A methionine on a helix sat in the middle of the site, with other methionines nearby and lysines at the edges. The target was an SCP2 domain-containing protein from Gammaproteobacteria, and the binder a 71-residue minibinder. All structures and outcomes here were computed rather than measured, and real binding may differ.

Target sequence: MKFWFLLLILGWRMRWLANHNDAFKEKLEEKDTVLQFRTESAKVARYYIIRDQKVKPCAGLHPKPNMCMSFKDAEYAYRTIMNASKDKMAFMKGMGSKEIVVTGEAQEMMWFMSLIKFFPPKKKKK

Starting binder: MTLAENVKALFEQLARESGVDLSGWYRTWLKDGPDIVDPKNIDSPSNIAFALSFIRHAVALKVREVREAAQ

Backbone model:
């Protein structure tokens, strides 16, 4: 349930950024790709079609995504994502233990990871 | 050693070990890689460790992709 909600927020955030942030729009230039996120069981699965500098979030499994990130289960996925700000190595640890499995095109994985800096809301004062 | 020096050395090592042409992937790293590390202290040990770990995982994915296509 919590992981499903994070994927929903991810879709909303990327769509908002694509319409309002020029640096993020530039990262989408010439992209035509499908990013799949799921659990091993597919109890949680969403994919994102990225084309023409737009992001279309969709429920379920795409038949042929360019990159697929699969997490052991939803609770693990939620904890890993929520801990990423404190432990920069969290994804690397999960990939090494095979609790996170990435398939598809390596450059699409790197490209997606280069977007993560945009996802937290910016705070002008703390 | 700088992050750039460490990364270049690792790509050269992995290309030799795998026999896979990684030059396109190295160019992708030069374009997108700086965005995934902390820009304030790019040559820090923590940035270097993260970048090298990331590259090892990504290259392993590429090598598997190439080997499966050859089957």
């Amino acid at each position: 349930m919590k992981f499903w909600f994070l994927l929903l927020i991810l879709g909303w955030r990327m769509r908002w950024l694509a319409n309002h942030n020029d640096a993020f729009k530039e990262k989408l230039e010439e992209k035509d790709t499908v990013l799949q996120f799921r659990t091993e069981s597919a109890k949680v699965a969403r994919y994102y079609i990225i084309r023409d500098q737009k992001v279309k979030p969709c429920a379920g499994l795409h038949p042929k995504p360019n990159m697929c990130m699969s997490f052991k289960d939803a609770e693990y996925a939620y904890r890993t994502i929520m801990n990423a700000s404190k432990d920069k190595m969290a994804f690397m640890k999960g990939m090494g233990s095979k609790e996170i499995v990435v398939t598809g095109e390596a450059q699409e994985m790197m490209w997606f990871m280069s977007l993560i800096k945009f996802f937290p809301p910016k705070k002008k004062k703390k | 050693m700088t992050l750039a020096e460490n990364v270049k050395a690792l790509f050269e090592q992995l290309a030799r070990e795998s026999g896979v042409d990684l030059s396109g992937w190295y160019r992708t790293w030069l374009k997108d890689g700086p965005d995934i590390v902390d820009p304030k202290n790019i040559d820090s040990p923590s940035n270097i460790a993260f970048a090298l770990s990331f590259i090892r995982h990504a290259v392993a994915l590429k090598v598997r992709e190439v080997r499966e296509a050859a089957q």

At the start, the binder's second helix laid Trp25, Trp29 and Asp32 against that central methionine, Met110. Its third helix set Phe50, Phe54, His57 and Leu61 along the adjoining, largely nonpolar surface.

After I42V, the first design showed predicted parity in affinity with the start. Neither isoleucine nor valine kept a steady hold on the target from this binder loop, so the lost carbon probably mattered little. The start remained the running best.

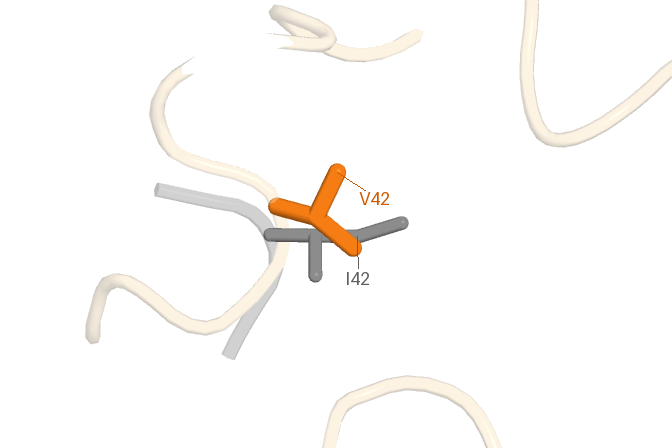
I42V, with the old side chain gray and the new orange; target residues, otherwise blue, are too distant to appear. Dashes in these pictures mark polar contacts in a single prediction; the description keeps to bonds found in a majority of the models.

D32L: a far better binder in the prediction. On the second helix, Asp32 had formed a salt bridge with target Lys27 while lying against Met110. Leucine gave up the bridge, kept Met110 and added target Trp111 and Ser114. Covering this patch with hydrocarbon was apparently worth more than the charge pair. Elsewhere, binder Lys62 reached target Ala106 and binder Trp29 left Met110. This design became the running best.

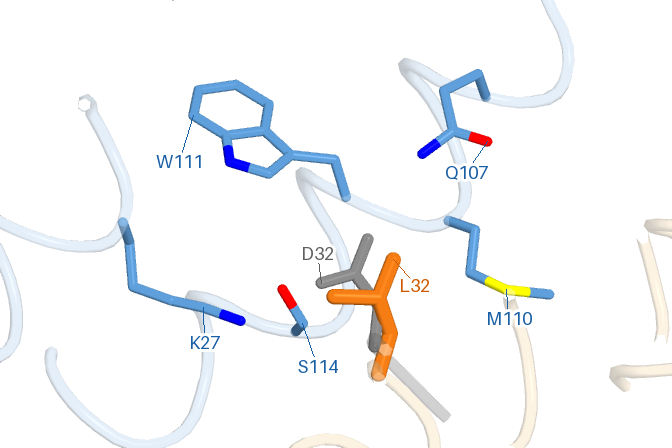
D32L beside target Lys27, Met110, Trp111 and Ser114.

L61M with K62I yielded a binder expected to grip more firmly than the running best. On the third helix, Leu61 had touched target Ala106 and Met109, and the longer, flexible methionine also reached Val102 and Thr103 on the target's strand. Ile62 rested on Ala106 as the lysine had, and binder Trp29 returned to Met110. Both mutations were carried forward, though this design alone could not divide the credit.

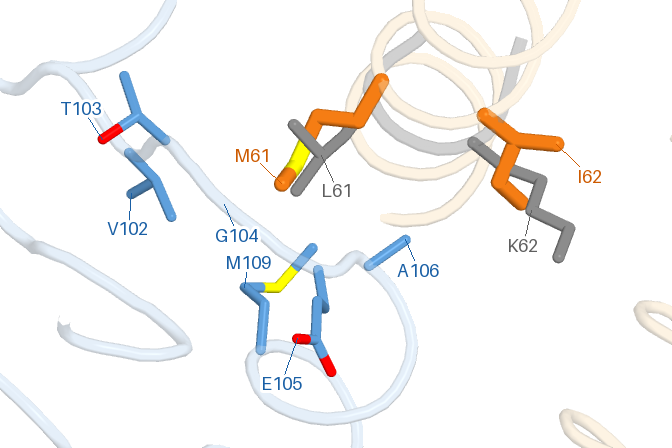
L61M and K62I near target Val102, Thr103, Ala106 and Met109.

The next design combined L32R, F50D and F54H, and was predicted to bind far more loosely than the running best. Leu32 had covered target Met110 and Ser114, Phe50 had met Lys88, Met89 and Met92, and Phe54 had nestled among Met92, Met109, Met110 and Met113. The variant could not be placed reliably. Charged and polar groups probably suited these methionines poorly, but no single mutation could be blamed.

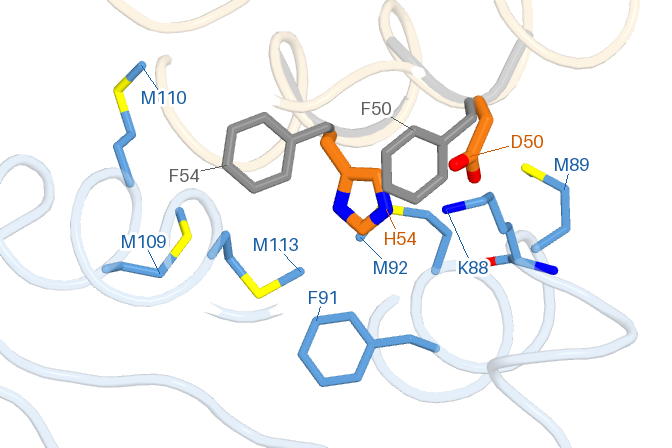
F54H and F50D, laid onto the earlier pose, among target Lys88, Met89, Met92, Met109, Met110 and Met113.

After M61L, the binder showed a computed loss in affinity relative to the running best. Leucine touched target Thr103, Gly104 and Ala106 but let go of Val102 and Met109. This reversal isolated the benefit of Met61, whose unbranched chain seemed better at spanning the target's strand and helix. Methionine stayed.

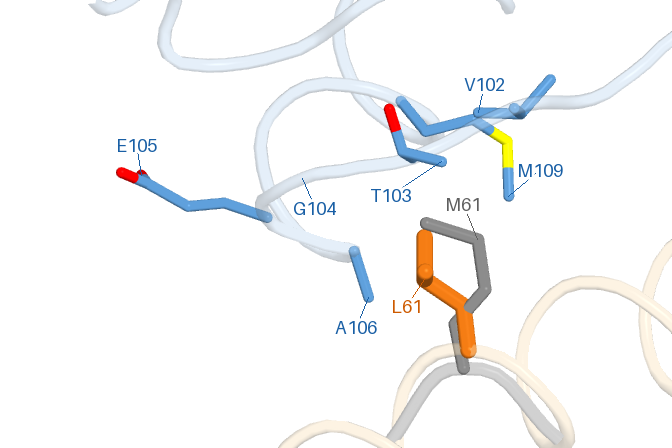
M61L against target Val102 through Ala106 and Met109.

F54M with M61Q: a far worse binder, as modelled. No dependable pose emerged to show new contacts. The mutations took the aromatic ring out of the target's methionine cluster and put a polar amide where Met61 had met target Val102 and Met109. Either could have been costly.

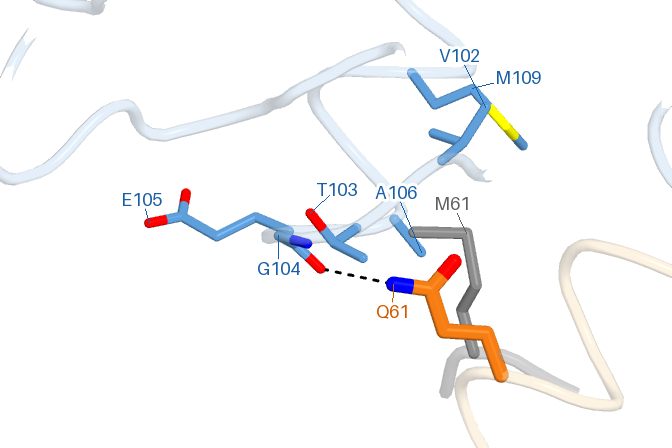
M61Q near target Val102, Thr103, Ala106 and Met109.

F54K alone yielded a binder predicted to grip far less firmly than the running best. Its placement was uncertain, but in the old pose lysine would have brought a charge among target Met92, Met109, Met110 and Met113. Those side chains pack well against aromatic rings and offer no countercharge, a likely reason for the loss.

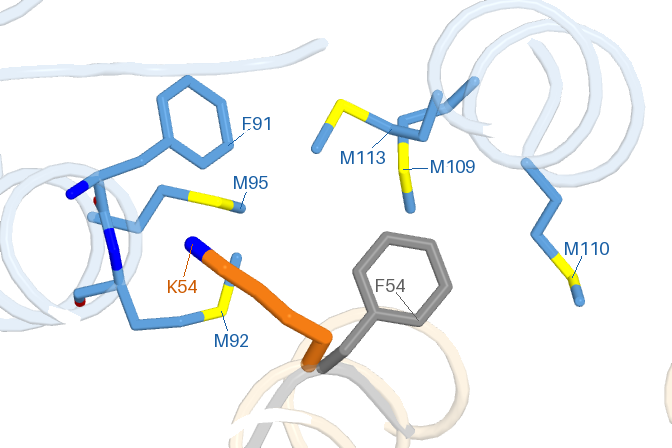
F54K, laid onto the earlier pose, among target Met92, Met109, Met110 and Met113.

F50L and F54G were evaluated together, and the result was a far looser binder by prediction, with no trustworthy pose. Both phenylalanines had leaned on target Met92. Leucine offered less surface, while glycine removed the side chain and may also have weakened the binder's helix. Avoiding charge was evidently not enough.

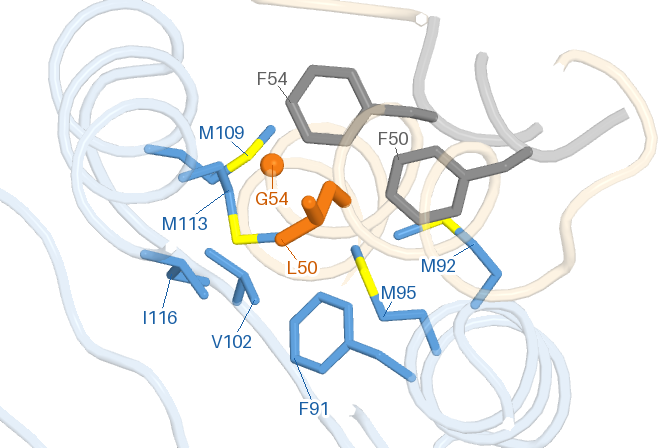
F54G and F50L, laid onto the earlier pose, near target Phe91, Met92, Met109 and Met113.

After I36S, A58L and M61L, predicted affinity fell far below that of the running best. Binder Ile36 had lain on target Met113 and Ser114, and binder Ala58 on Met110. The new contacts could not be established. Serine may have covered too little and Leu58 may have crowded Met110, on top of the cost already seen for M61L.

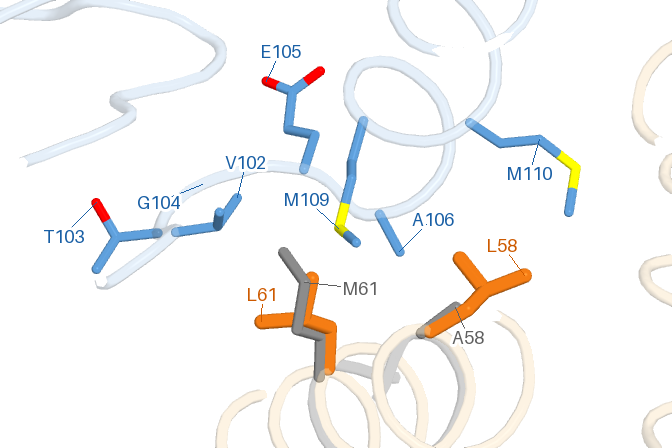
M61L and A58L near target Val102, Ala106, Met109 and Met110.

D35S with M61L: a far worse predicted binder, without a settled pose. On the second helix, Asp35 had formed salt bridges with target Lys27 and Lys117, which neutral serine could not replace. The drop exceeded that of M61L alone, suggesting that this charge mattered, at least alongside Leu61.

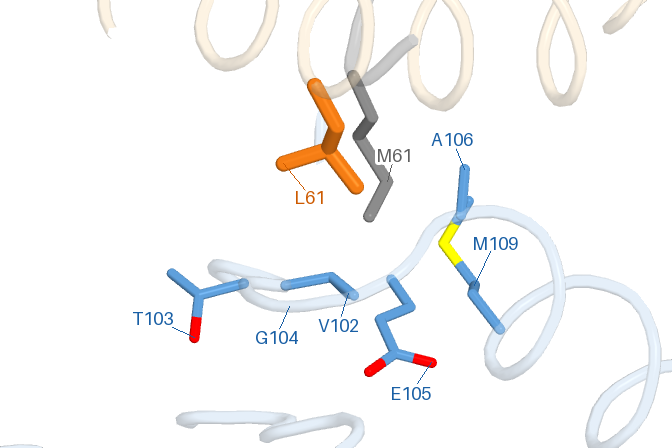
M61L beside target Val102, Thr103, Ala106 and Met109.

W25L yielded a binder modelled to hold the target more firmly than the running best. On the second helix, Trp25 had touched target Ala106, Gln107 and Met110, and leucine kept Ala106 and Met110. Binder Thr28 now met Gln107, and binder Leu32 met target Trp111, so removing the bulky indole may have let the helix settle. This design became the running best.

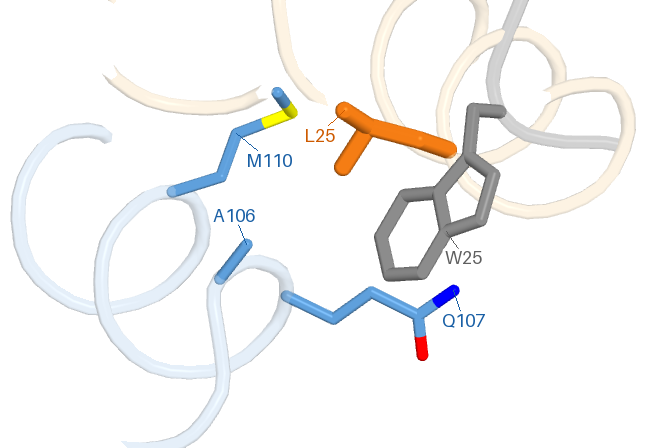
W25L against target Ala106, Gln107 and Met110.

The following design carried L25Y, I55V and I62K, and was computed to be a tighter binder than the running best. Tyr25 kept the leucine's contacts and added a hydrogen bond to the backbone of target Ala106. Position 55 had no lasting target contact either way, and Lys62 stayed on Ala106. Binder Glu65 also gained a hydrogen bond to that backbone, and binder Met61 reached target Glu105, while binder Ile36 lost Met110. The new bonds plausibly helped, although no mutation was isolated. All three were carried forward.

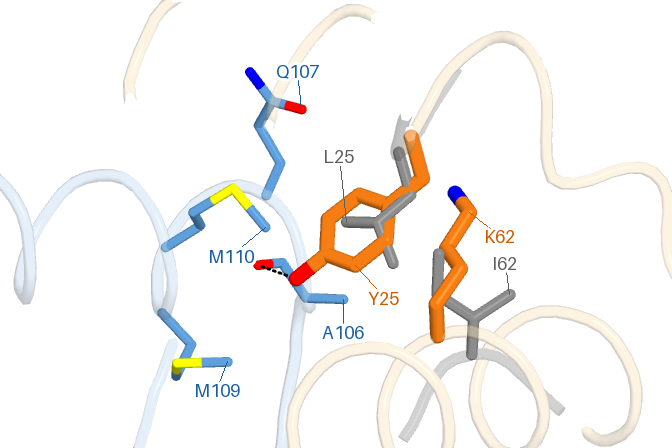
L25Y and I62K around target Ala106, Gln107, Met109 and Met110.

After I36Y and A49M, the binder showed a large predicted loss in affinity. Tyr36 retained the isoleucine's contacts with target Met113 and Ser114, and added packing and a backbone hydrogen bond at Met110. On the third helix, Met49 settled on target Met89, which alanine had only grazed. These added contacts did not explain the loss.

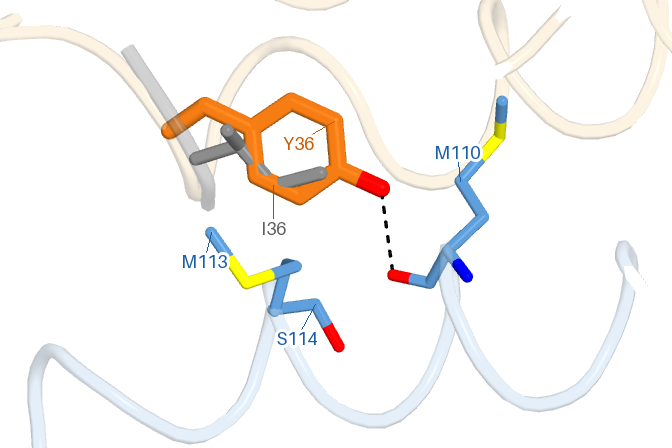
I36Y beside target Met110, Met113 and Ser114.

I36E: a far worse binder in the model. Glutamate left target Met113 and Ser114 and only brushed Lys88. Neighbouring binder Asp35 lost its bridge to target Lys27 and its packing on Ser114 and Lys117. A charge in place of the compact nonpolar side chain seemed to unseat this end of the second helix.

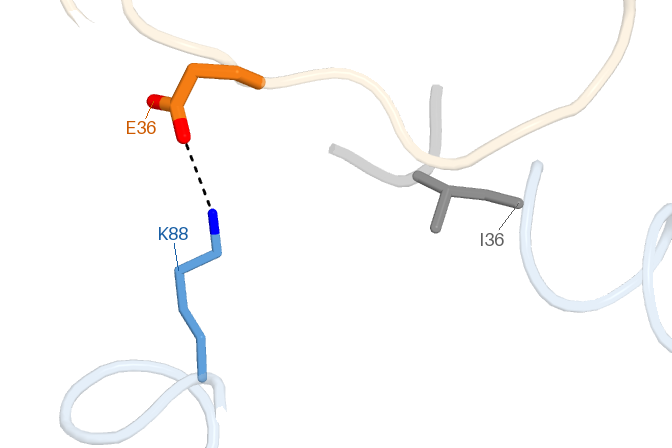
I36E near target Lys88, with the old binder laid onto the new pose.

H57R yielded a binder expected to grip about as firmly as the running best. Like histidine, arginine lay against target Met92 and Met95, and it added a hydrogen bond to the Met92 backbone. Its long carbon stem probably preserved the packing, but the extra bond brought no clear gain, and His57 was retained.

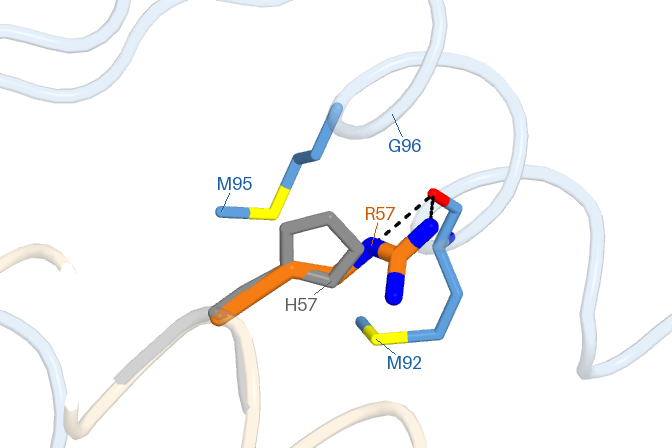
H57R next to target Met92, Met95 and Gly96.

E65L was evaluated alone, and the binder was predicted to be far looser than the running best. On the third helix, Glu65 had hydrogen-bonded to the backbone of target Ala106, whereas leucine only skimmed Gly104 and Glu105. Binder Met61 lost those same loop residues and binder Lys62 lost Ala106, though binder Tyr25 gained Gln107 and binder Ile36 regained Met110. The carboxylate may have pinned the binder where the target's helix begins, a place where backbone amides often lack partners.

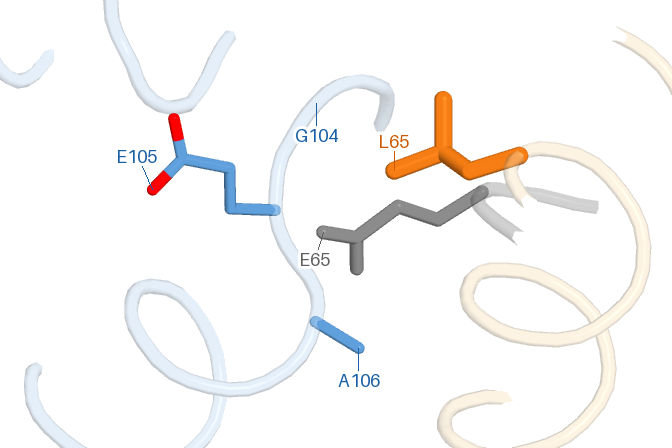
E65L near target Gly104, Glu105 and Ala106.

After F50M, F54Y and E65D, computed affinity dropped far below that of the running best. Met50 kept target Met89 but lost Lys88 and Met92, and Tyr54 stayed in the methionine cluster but lost Met109. Asp65 preserved the bond to Ala106. Binder Met61 slipped off target Gly104 and Glu105, while binder Tyr25 gained Gln107. Together, even these conservative mutations appeared to thin the third helix's packing.

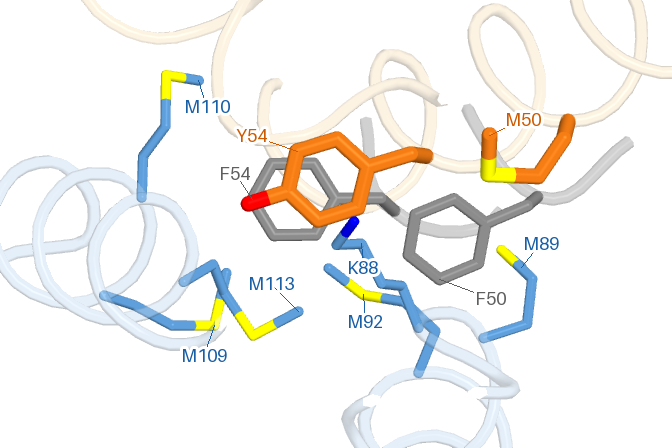
F54Y and F50M among target Lys88, Met89, Met92, Met109, Met110 and Met113.

D38E with F54Q: a far worse binder by prediction, with no reliable placement. Asp38, in a binder loop, had made only glancing contact with target Lys88, whereas Phe54 had filled the methionine cluster. Trading the ring for a polar amide was the likelier cause, though it was not tested separately.

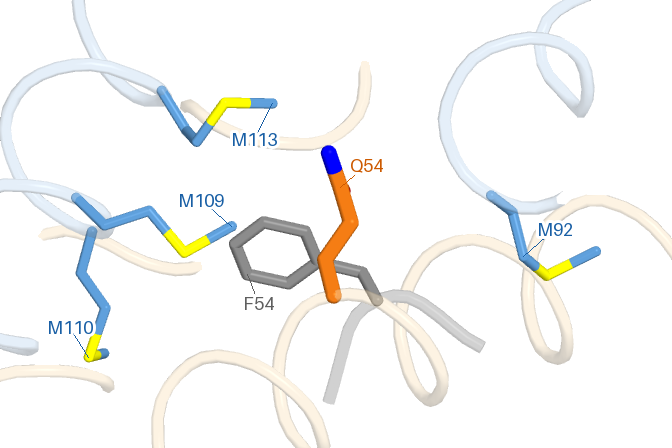
F54Q among target Met92, Met109, Met110 and Met113.

The best design overall was the one produced by L25Y, I55V and I62K. It differed from the start by W25Y, D32L, I55V and L61M, had a confidently modelled interface, and was predicted to bind far better.

Final binder: MTLAENVKALFEQLARESGVDLSGYYRTWLKLGPDIVDPKNIDSPSNIAFALSFVRHAVAMKVREVREAAQ

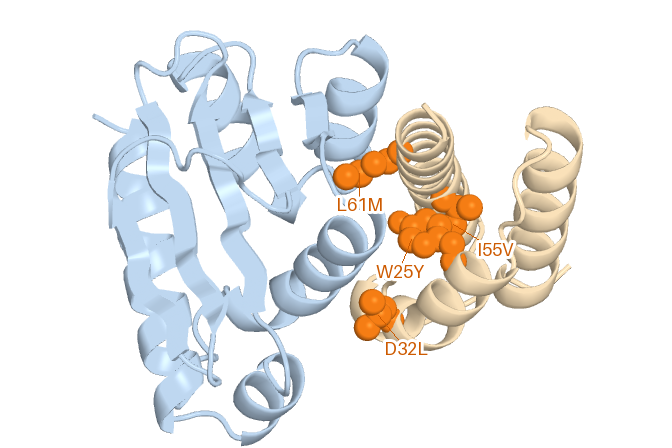
The final complex, with the target pale blue, the binder pale orange and side chains that differ from the start as orange spheres.

The predictions favored a binder that covered the target's methionines with nonpolar side chains and kept its charges at the edges. In the core, that meant Phe54 in the methionine cluster, Leu32 over target Met110 and Trp111, a compact Ile36 on Met113, and a flexible Met61 reaching from Val102 to Met109. Binder Phe50 covered target Met89 and Met92, but was never mutated alone. At binder position 25, leucine was preferred to tryptophan, and tyrosine accompanied a further gain.

At the edges, the predictions favored Glu65 bonded to the backbone of target Ala106 and, less directly, Asp35 paired with target Lys27 and Lys117. Binder position 57 accepted histidine or arginine. They argued against a charge at binder positions 36 or 54, aspartate at 32 and leucine at 65, and every design that replaced Phe54 fared far worse. Extra contacts or hydrogen bonds did not by themselves ensure better predicted binding.